Interviewer: The target is N-(5'-phosphoribosyl)anthranilate isomerase from Armatimonadota: MTRVKICGITNREDAEAAAAYGADALGFIAVPHSPRFVSPERFEEIAAQPPLFVKRVVVVMHPEDANNYPADYIQYYHETTDKGQSRRNTHWRIKCFRMKDASTLDEIQAFSDPVSALLLDTYHKDKLGGAGETFNWDLAVEAKRLSGKAIILAGGLTPENVADALEAVRPECVDVASGVESSPGVKDHAKVKAFIKAVRAWDARQS

The starting design is a 70-residue minibinder: MEELSEDLGRIYDKVVNRELSELSPEELYRQLVEELEDLREEYMEEFPEYKELLEFNFDDARQDIDDAFS

A model of the two together, with the target as the first chain:
Amino acid sequence: MTRVKICGITNREDAEAAAAYGADALGFIAVPHSPRFVSPERFEEIAAQPPLFVKRVVVVMHPEDANNYPADYIQYYHETTDKGQSRRNTHWRIKCFRMKDASTLDEIQAFSDPVSALLLDTYHKDKLGGAGETFNWDLAVEAKRLSGKAIILAGGLTPENVADALEAVRPECVDVASGVESSPGVKDHAKVKAFIKAVRAWDARQS
Amino acid sequence: MEELSEDLGRIYDKVVNRELSELSPEELYRQLVEELEDLREEYMEEFPEYKELLEFNFDDARQDIDDAFS
């Protein structure tokens, strides 16, 4: 069964809708200047009592930036600047890689920290150099093989393309933010429902 | 760096209100990508110490443009 993470939650109504449609995790962005930024106080208002069986994931640049977010998982891009500080927290970790090219695979292969999963962001292609679309998914397949870790596939997923991504990568989880939004930080509930239904339909075909 | 949210916000507003534009969707897409990438270069040159934060926010904004025009 493929798990579904809905990222960039900024309000309770969207959190409740995502959970009701069957999201397995909700993401909260704690990166300054993001239009989806959620302060620790706002996180508490939205997520103090999470929906039943739904994990809360806080997204940060460095693990120590999550210290004031009592989330279930810390999703991070870069190593801690103070490794001792972050390791005292009980949060589970998800390491993000931006899948630029084959050099990212070398980074993944060298990565040895104990994390629950890797998140692979596969969208950001240079328009000038770009073939640019399916390359990321081939790299995601290789990253899964090289790391031996659970994969969260992200980057440009939509209700319309997620089944193709599942077929190509067979990740343990899919992540979506803007692909199910009406504007930055505001979920379109029909798109959220459609995204989750597309994942569940694909899973049902595999059994 | 305090202006980053406002500068990106102006791009986001154009994305949200894209149906009001006099430009074709293709022309508007190209203009927004160019505006975003010009802005990225300016911030990266002026604030190289914030490279990681800038990469996050500009890549996220690029994704918002690409999804809106897909």
């Amino acid at each position: 069964m493929t798990r579904v993470k809905i990222c960039g939650i900024t309000n309770r109504e969207d959190a409740e809708a995502a959970a009701a449609y069957g999201a397995d995790a909700l993401g909260f962005i704690a990166v300054p200047h993001s239009p989806r930024f959620v302060s620790p106080e706002r996180f508490e208002e939205i997520a103090a009592q999470p929906p039943l069986f739904v994990k809360r994931v806080v997204v940060v640049m460095h693990p120590e930036d999550a210290n004031n977010y009592p989330a279930d998982y810390i999703q991070y891009y870069h190593e801690t600047t103070d490794k001792g500080q972050s390791r005292r927290n009980t949060h589970w970790r998800i390491k993000c890689f931006r899948m630029k090219d084959a050099s990212t695979l070398d980074e993944i292969q060298a990565f040895s920290d104990p994390v629950s999963a890797l998140l692979l962001d596969t969208y950001h292609k240079d328009k000038l150099g770009g073939a640019g679309e399916t390359f990321n998914w081939d790299l995601a397949v290789e990253a899964k093989r090289l790391s031996g870790k659970a994969i969260i596939l992200a980057g440009g997923l939509t209700p319309e393309n997620v089944a193709d991504a599942l077929e190509a990568v067979r990740p343990e989880c899919v992540d979506v933010a803007s692909g199910v939004e009406s504007s930055p930080g505001v979920k379109d509930h029909a798109k959220v429902k459609a995204f989750i239904k597309a994942v569940r339909a694909w899973d049902a075909r595999q059994s | 760096m305090e202006e980053l949210s406002e500068d990106l916000g102006r791009i986001y507003d154009k994305v949200v209100n894209r149906e009001l534009s006099e430009l074709s969707p293709e022309e508007l897409y190209r203009q927004l990508v160019e505006e975003l990438e010009d802005l990225r270069e300016e911030y990266m040159e002026e604030f190289p110490e914030y490279k990681e934060l800038l990469e996050f926010n500009f890549d996220d904004a690029r994704q918002d443009i690409d999804d809106a025009f897909s």

Where do they meet?

Designer: The structures and outcomes here all come from computational prediction and may not reflect real binding. The site is mostly target loops, including Val31 to Arg36 and Ser178 to Pro184, plus a few strand residues. On binder helix 3, Phe56 rests against the target's Ile29, Val31, Met61 and Tyr77, while the binder's Asp59 and Asp60 pair with target Arg98 and Arg36, respectively. Helix 1 lies against target His33, Pro35, Ser183 and Pro184.

Interviewer: Which way does binding move for the binder mutant D64Y?

Designer: Predicted binding improves, and this becomes the baseline. Asp64, on helix 3, forms a salt bridge with target Arg36 but sits near the negative target Glu181. Tyrosine instead packs against target Ser178, Ser183 and Pro184 and hydrogen-bonds to the Ser182 backbone. Less repulsion and more packing probably outweigh the lost bridge.

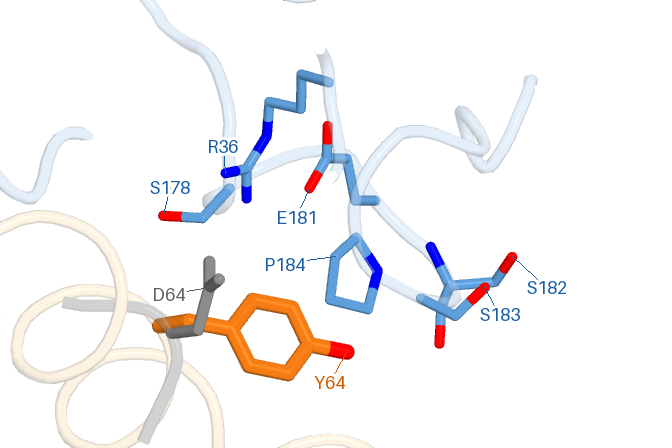
D64Y, with the old side chain gray, the new one orange, and target residues including Arg36, Glu181 and Pro184 blue. In every panel, a dashed line is a polar contact in that particular model; a bond that most other predictions lack is treated as absent in the text.

Interviewer: Suppose the baseline acquires L53I. Where does binding go?

Designer: Sharply downward, the prediction says. Leu53, on helix 3, touches target Pro32, and the mutant has no reliable placement. Isoleucine branches nearer the backbone, which may fit poorly among its present neighbors.

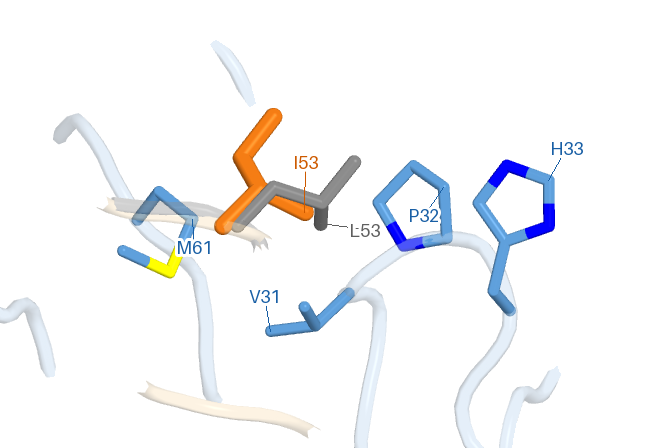
L53I overlaid on the baseline pose, near target Val31, Pro32 and Met61.

Interviewer: Does M1L compromise binding?

Designer: Yes, severely, in the model. Methionine and leucine at the binder's first position both only graze target His33, so the contacts don't explain the drop.

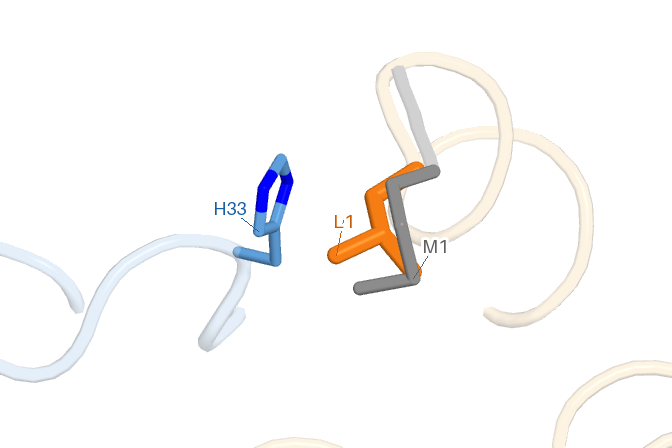
M1L beside target His33.

Interviewer: A colleague thinks Y12M, F56L and N57M together bind more poorly than the baseline. Is that true?

Designer: Yes, predicted binding is far poorer, with no dependable pose. In the baseline, binder Tyr12 lies against target Pro35 and Pro184, binder Phe56 covers the hydrophobic patch, and binder Asn57 hydrogen-bonds to the target backbone at Pro32 and Ser34. Losing either ring or the amide could matter.

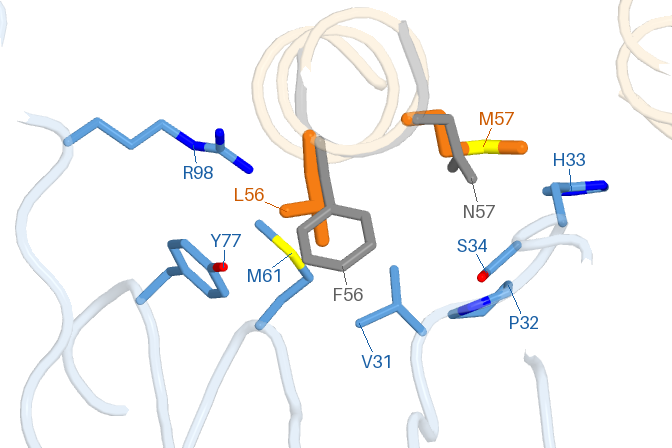
F56L and N57M overlaid on the baseline pose, near target Pro32, Ser34 and Tyr77.

Interviewer: Could M1E, V16I, D60S and Q63M give a tighter hold?

Designer: No, a much looser one is expected, and the placement becomes uncertain. Binder Met1 is peripheral, but Val16 touches target Ser183, and binder Gln63 hydrogen-bonds to target His124. Serine at 60 also cannot keep the salt bridge to target Arg36, a plausible cost that this mutant doesn't isolate.

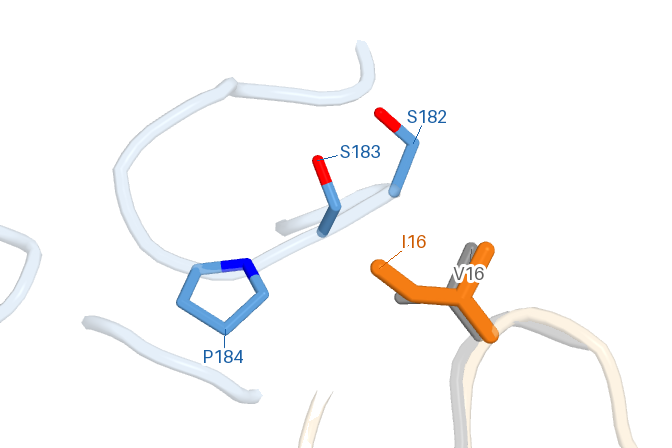
V16I overlaid on the baseline pose, near target Ser182, Ser183 and Pro184.

Interviewer: What is the direction of change for L53I, Q63E and D67N?

Designer: Computed binding deteriorates greatly, leaving no trustworthy pose. The original helix 3 residues contact target Pro32, His124, Gly156, Ser178 and Gly179. L53I is already damaging alone here, so we learn little about the other two.

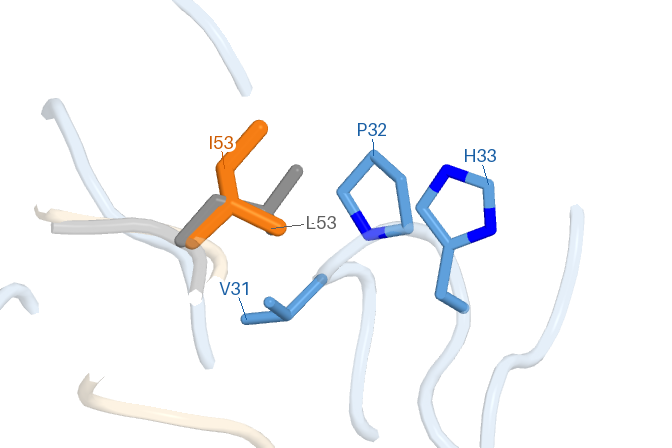
L53I overlaid on the baseline pose, near target Val31, Pro32 and His33.

Interviewer: If the baseline takes on M1F, L4Q, Y12I and N57F, which way does binding move?

Designer: Far downward, by prediction, and the binder finds no settled position. The original residues meet target Pro32 through Pro35, and Pro184. Phenylalanine at 57 may crowd the target's His33 loop, though any of the mutations could contribute.

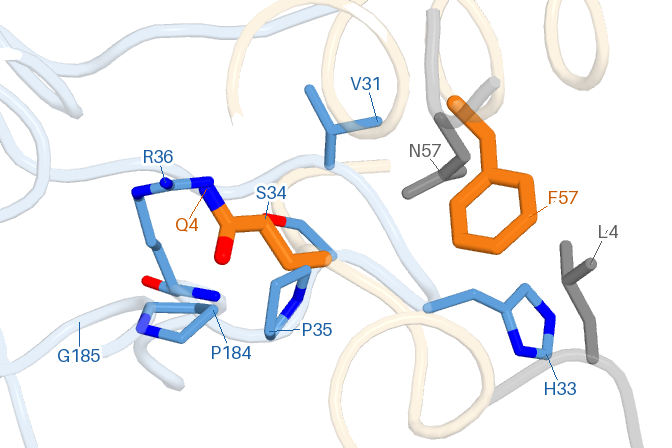
N57F and L4Q overlaid on the baseline pose, near target His33, Ser34 and Pro35.

Interviewer: Do M1Q, Y12F, L53G and D66G compromise binding?

Designer: Yes, the modelled loss is large. Binder Gln1 gains hydrogen bonds to target His33, binder Phe12 keeps the proline contacts, and binder Gly66 bonds backbone to backbone with target Gly132. But binder Gly53 loses target Pro32, and the binder's Leu4 and Asn57 stop packing against target His33. The flexible glycines may also destabilize helix 3.

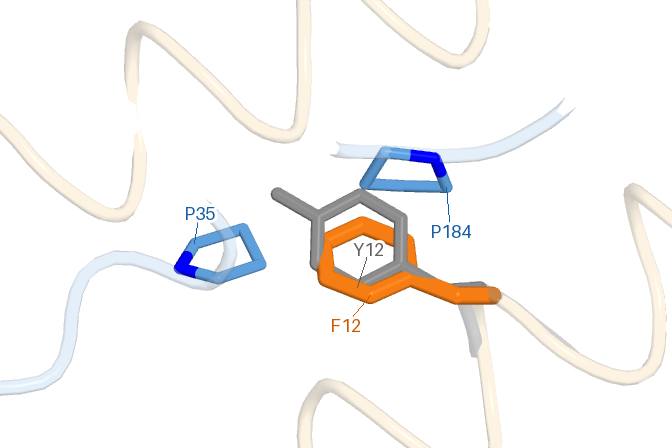
Y12F beside target Pro35 and Pro184.

Interviewer: My colleague expects poorer binding from E37D, Q63E, Y64T and D67N. Do you agree?

Designer: No, this mutant is predicted to bind more strongly and becomes the baseline. On helix 2, Asp37 gains a contact with target Leu128. Binder Glu63 leaves target His124 to pack against Tyr123, Gly155 and Gly156, hydrogen-bonding to the Gly156 backbone despite the nearby target Asp121. Binder Thr64 trades tyrosine's packing for a hydrogen bond to target Arg36, and binder Asn67 keeps one to target Ser178. The binder's Arg62 and Asp66 also pick up target Lys125 and Tyr123. No single mutation can take the credit.

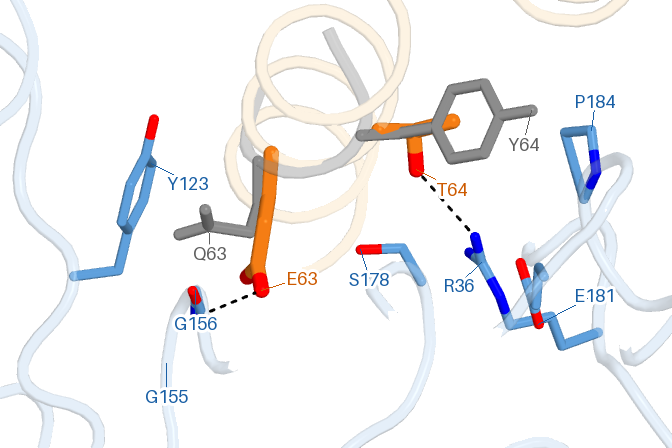
Q63E and Y64T among target Arg36, Tyr123, Gly156 and Ser178.

Interviewer: Could F56E tighten the hold?

Designer: No, the predicted hold is far looser, without a reliable pose. Phenylalanine sits against target Ile29, Val31, Met61 and Tyr77, and burying a charge on that largely nonpolar surface is probably costly.

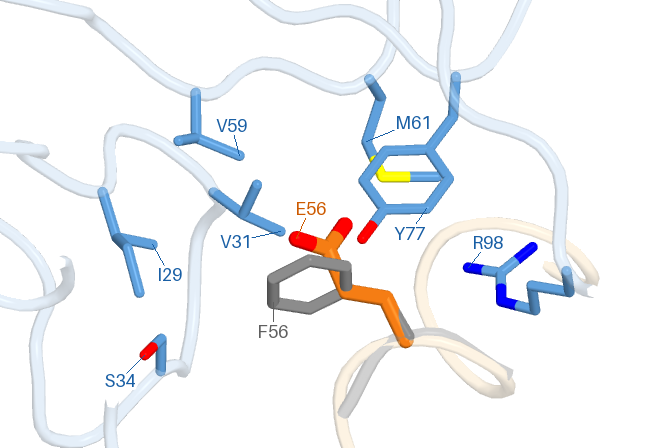
F56E overlaid on the baseline pose, near target Ile29, Val31, Met61 and Tyr77.

Interviewer: Which direction does binding take with D60E?

Designer: It deteriorates sharply in the prediction, and the placement is unclear. Binder Asp60 pairs with target Arg36. Glutamate keeps the charge, so its extra length may be hard to accommodate in this particular sequence.

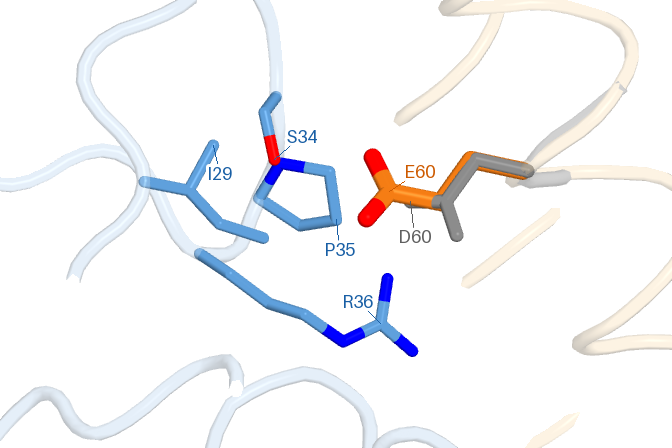
D60E overlaid on the baseline pose, near target Ser34 and Arg36.

Interviewer: Imagine adding E6K, L53I and D60E together. Where does binding go?

Designer: Steeply downward, the model suggests, again with no dependable pose. Glu6, on helix 1, has no steady target contact. The other mutations alter the contacts with target Pro32 and Arg36, and each has already hurt alone, so they are the likelier causes.

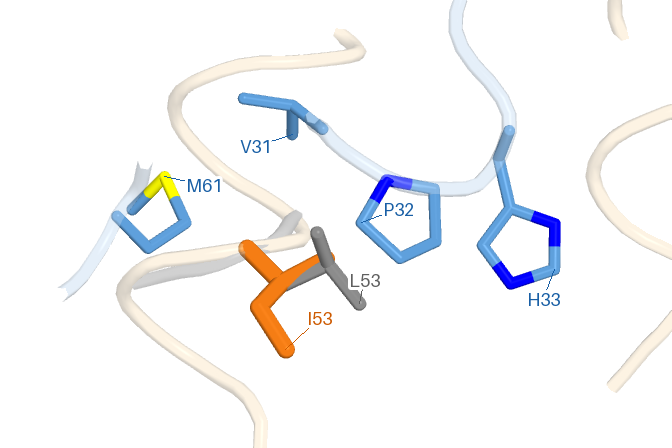
L53I overlaid on the baseline pose, near target Pro32, His33 and Met61.

Interviewer: Do V33S, F56M and D59N compromise binding?

Designer: Yes, heavily, according to the prediction, and the new contacts are uncertain. Binder Val33 only brushes target Leu128. I suspect losing the ring at 56 or the charge at 59, which pairs with target Arg98, but their effects can't be separated.

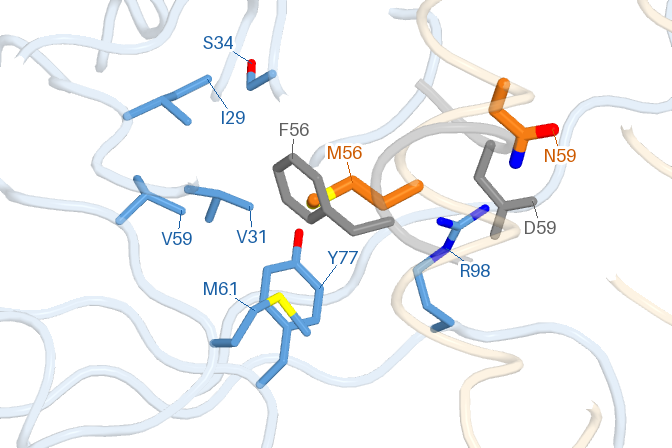
F56M and D59N near target Val31, Met61, Tyr77 and Arg98.

Interviewer: Does T64E bind more poorly, as my colleague supposes?

Designer: Yes, far more poorly in the model. Threonine's hydrogen bond to target Arg36 becomes a salt bridge, but a negative charge again sits near target Glu181. The pose shifts, and the binder's Arg62 and Glu63 lose their packing against target Lys125 and Tyr123. As with the original aspartate, repulsion may offset the bridge.

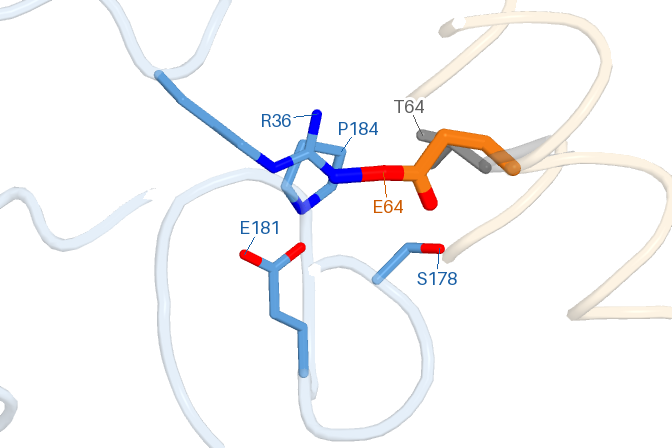
T64E near target Arg36, Ser178 and Glu181.

Interviewer: Could S5N, Y29M, L53F and N67S give a firmer grip?

Designer: No, a much weaker one is predicted. Binder Phe53 reaches beyond target Pro32 to Val31 and Met61, binder Ser67 keeps the bond to target Ser178, and binder position 29 still has no steady contact. However, hydrogen bonds disappear between binder position 5 and target His33, and between binder Asp66 and target Tyr123. The added packing apparently doesn't compensate.

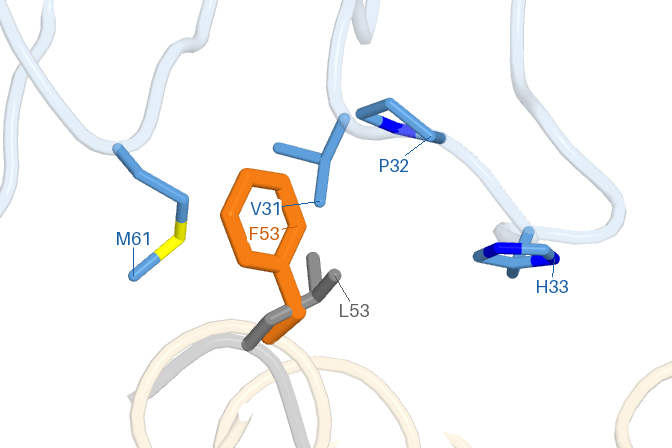
L53F beside target Val31, Pro32 and Met61.

Interviewer: For L53I, N57V and D60E, which way does binding change?

Designer: Predicted binding improves, making this the baseline. Binder Ile53 keeps the contact with target Pro32. Valine at 57 gives up asparagine's hydrogen bonds to the target backbone and packs against target His33 and Ser34. Binder Glu60 hydrogen-bonds to that serine while retaining the bridge to target Arg36. The binder's Glu55 also gains a bridge to target Arg98, and its Phe56 reaches target Val59.

L53I and D60E each hurt while Asn57 is present, so valine may let the helix settle in a way that accommodates them. There is no mutant with N57V alone to clarify its role.

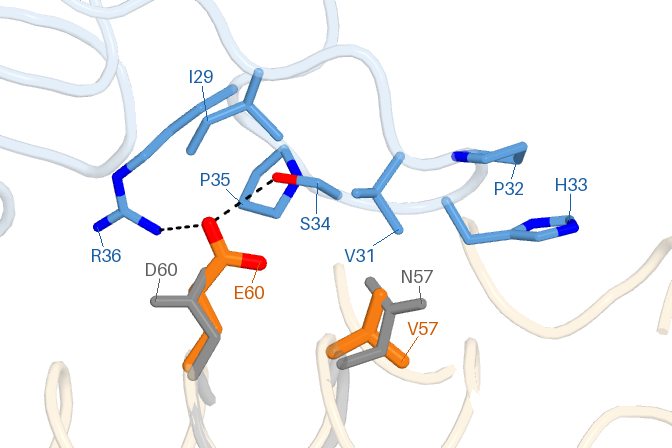
N57V and D60E beside target His33, Ser34 and Arg36.

Interviewer: And if that baseline acquires E52N, V57N and N67S?

Designer: Binding is expected to fall a long way, with no reliable pose. In the baseline, binder Glu52 hydrogen-bonds to target His62 and touches His78, while binder Asn67 bonds to the backbone of target Ser178. Restoring asparagine at 57, between the binder's Ile53 and Glu60, may revive the earlier mismatch, though the other mutations could also matter.

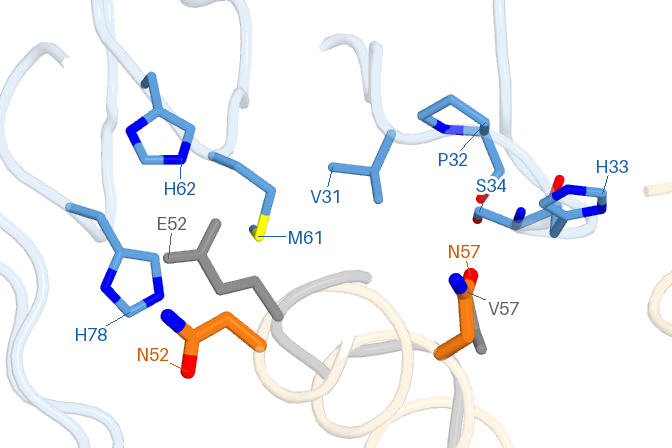
V57N and E52N overlaid on the baseline pose, near target His33, Ser34, His62 and His78.

Interviewer: Which design comes out best overall?

Designer: The one carrying E37D, L53I, N57V, D60E, Q63E, D64T and D67N relative to the start. Its predicted binding is far better than the starting design's, and its interface is modelled with confidence: MEELSEDLGRIYDKVVNRELSELSPEELYRQLVEELDDLREEYMEEFPEYKEILEFVFDEARETIDNAFS

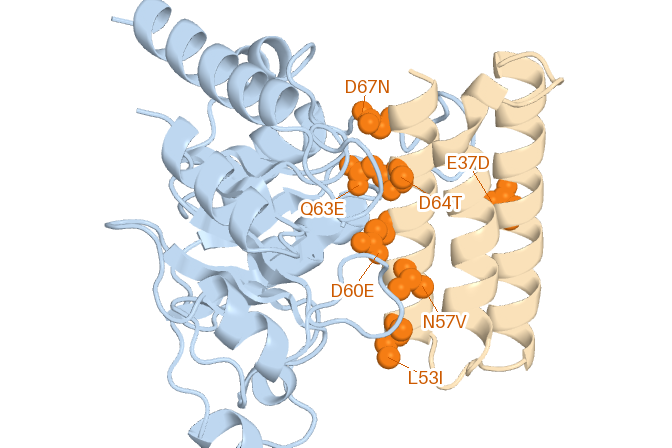
The final complex, with the target pale blue, the binder pale orange, and side chains that differ from the start as orange spheres.

Interviewer: What does this target want from a binder?

Designer: The predictions favor an interface carried by helix 3, with phenylalanine at 56 against target Ile29, Val31, Val59, Met61 and Tyr77. Around it, they favor acids at 55 and 59 for target Arg98, and at 60 for target Arg36. The binder's Ile53, Val57 and Glu60 suit the target's Pro32 to Arg36 loop as a set.

Polar contacts complete that helix in the favored design: Glu52 with target His62, Glu63 with target Gly156, Asp66 with target Tyr123, Asn67 with target Ser178, and a neutral Thr64 with target Arg36. On helix 1, Leu4 and Ser5 meet target His33, and the ring of Tyr12 covers target Pro35 and Pro184.

The predictions argue against an acid at 56 or 64, and against isoleucine at 53 or glutamate at 60 while asparagine remains at 57. More tentatively, they disfavor glycines in helix 3 and extra packing that comes at the expense of existing contacts.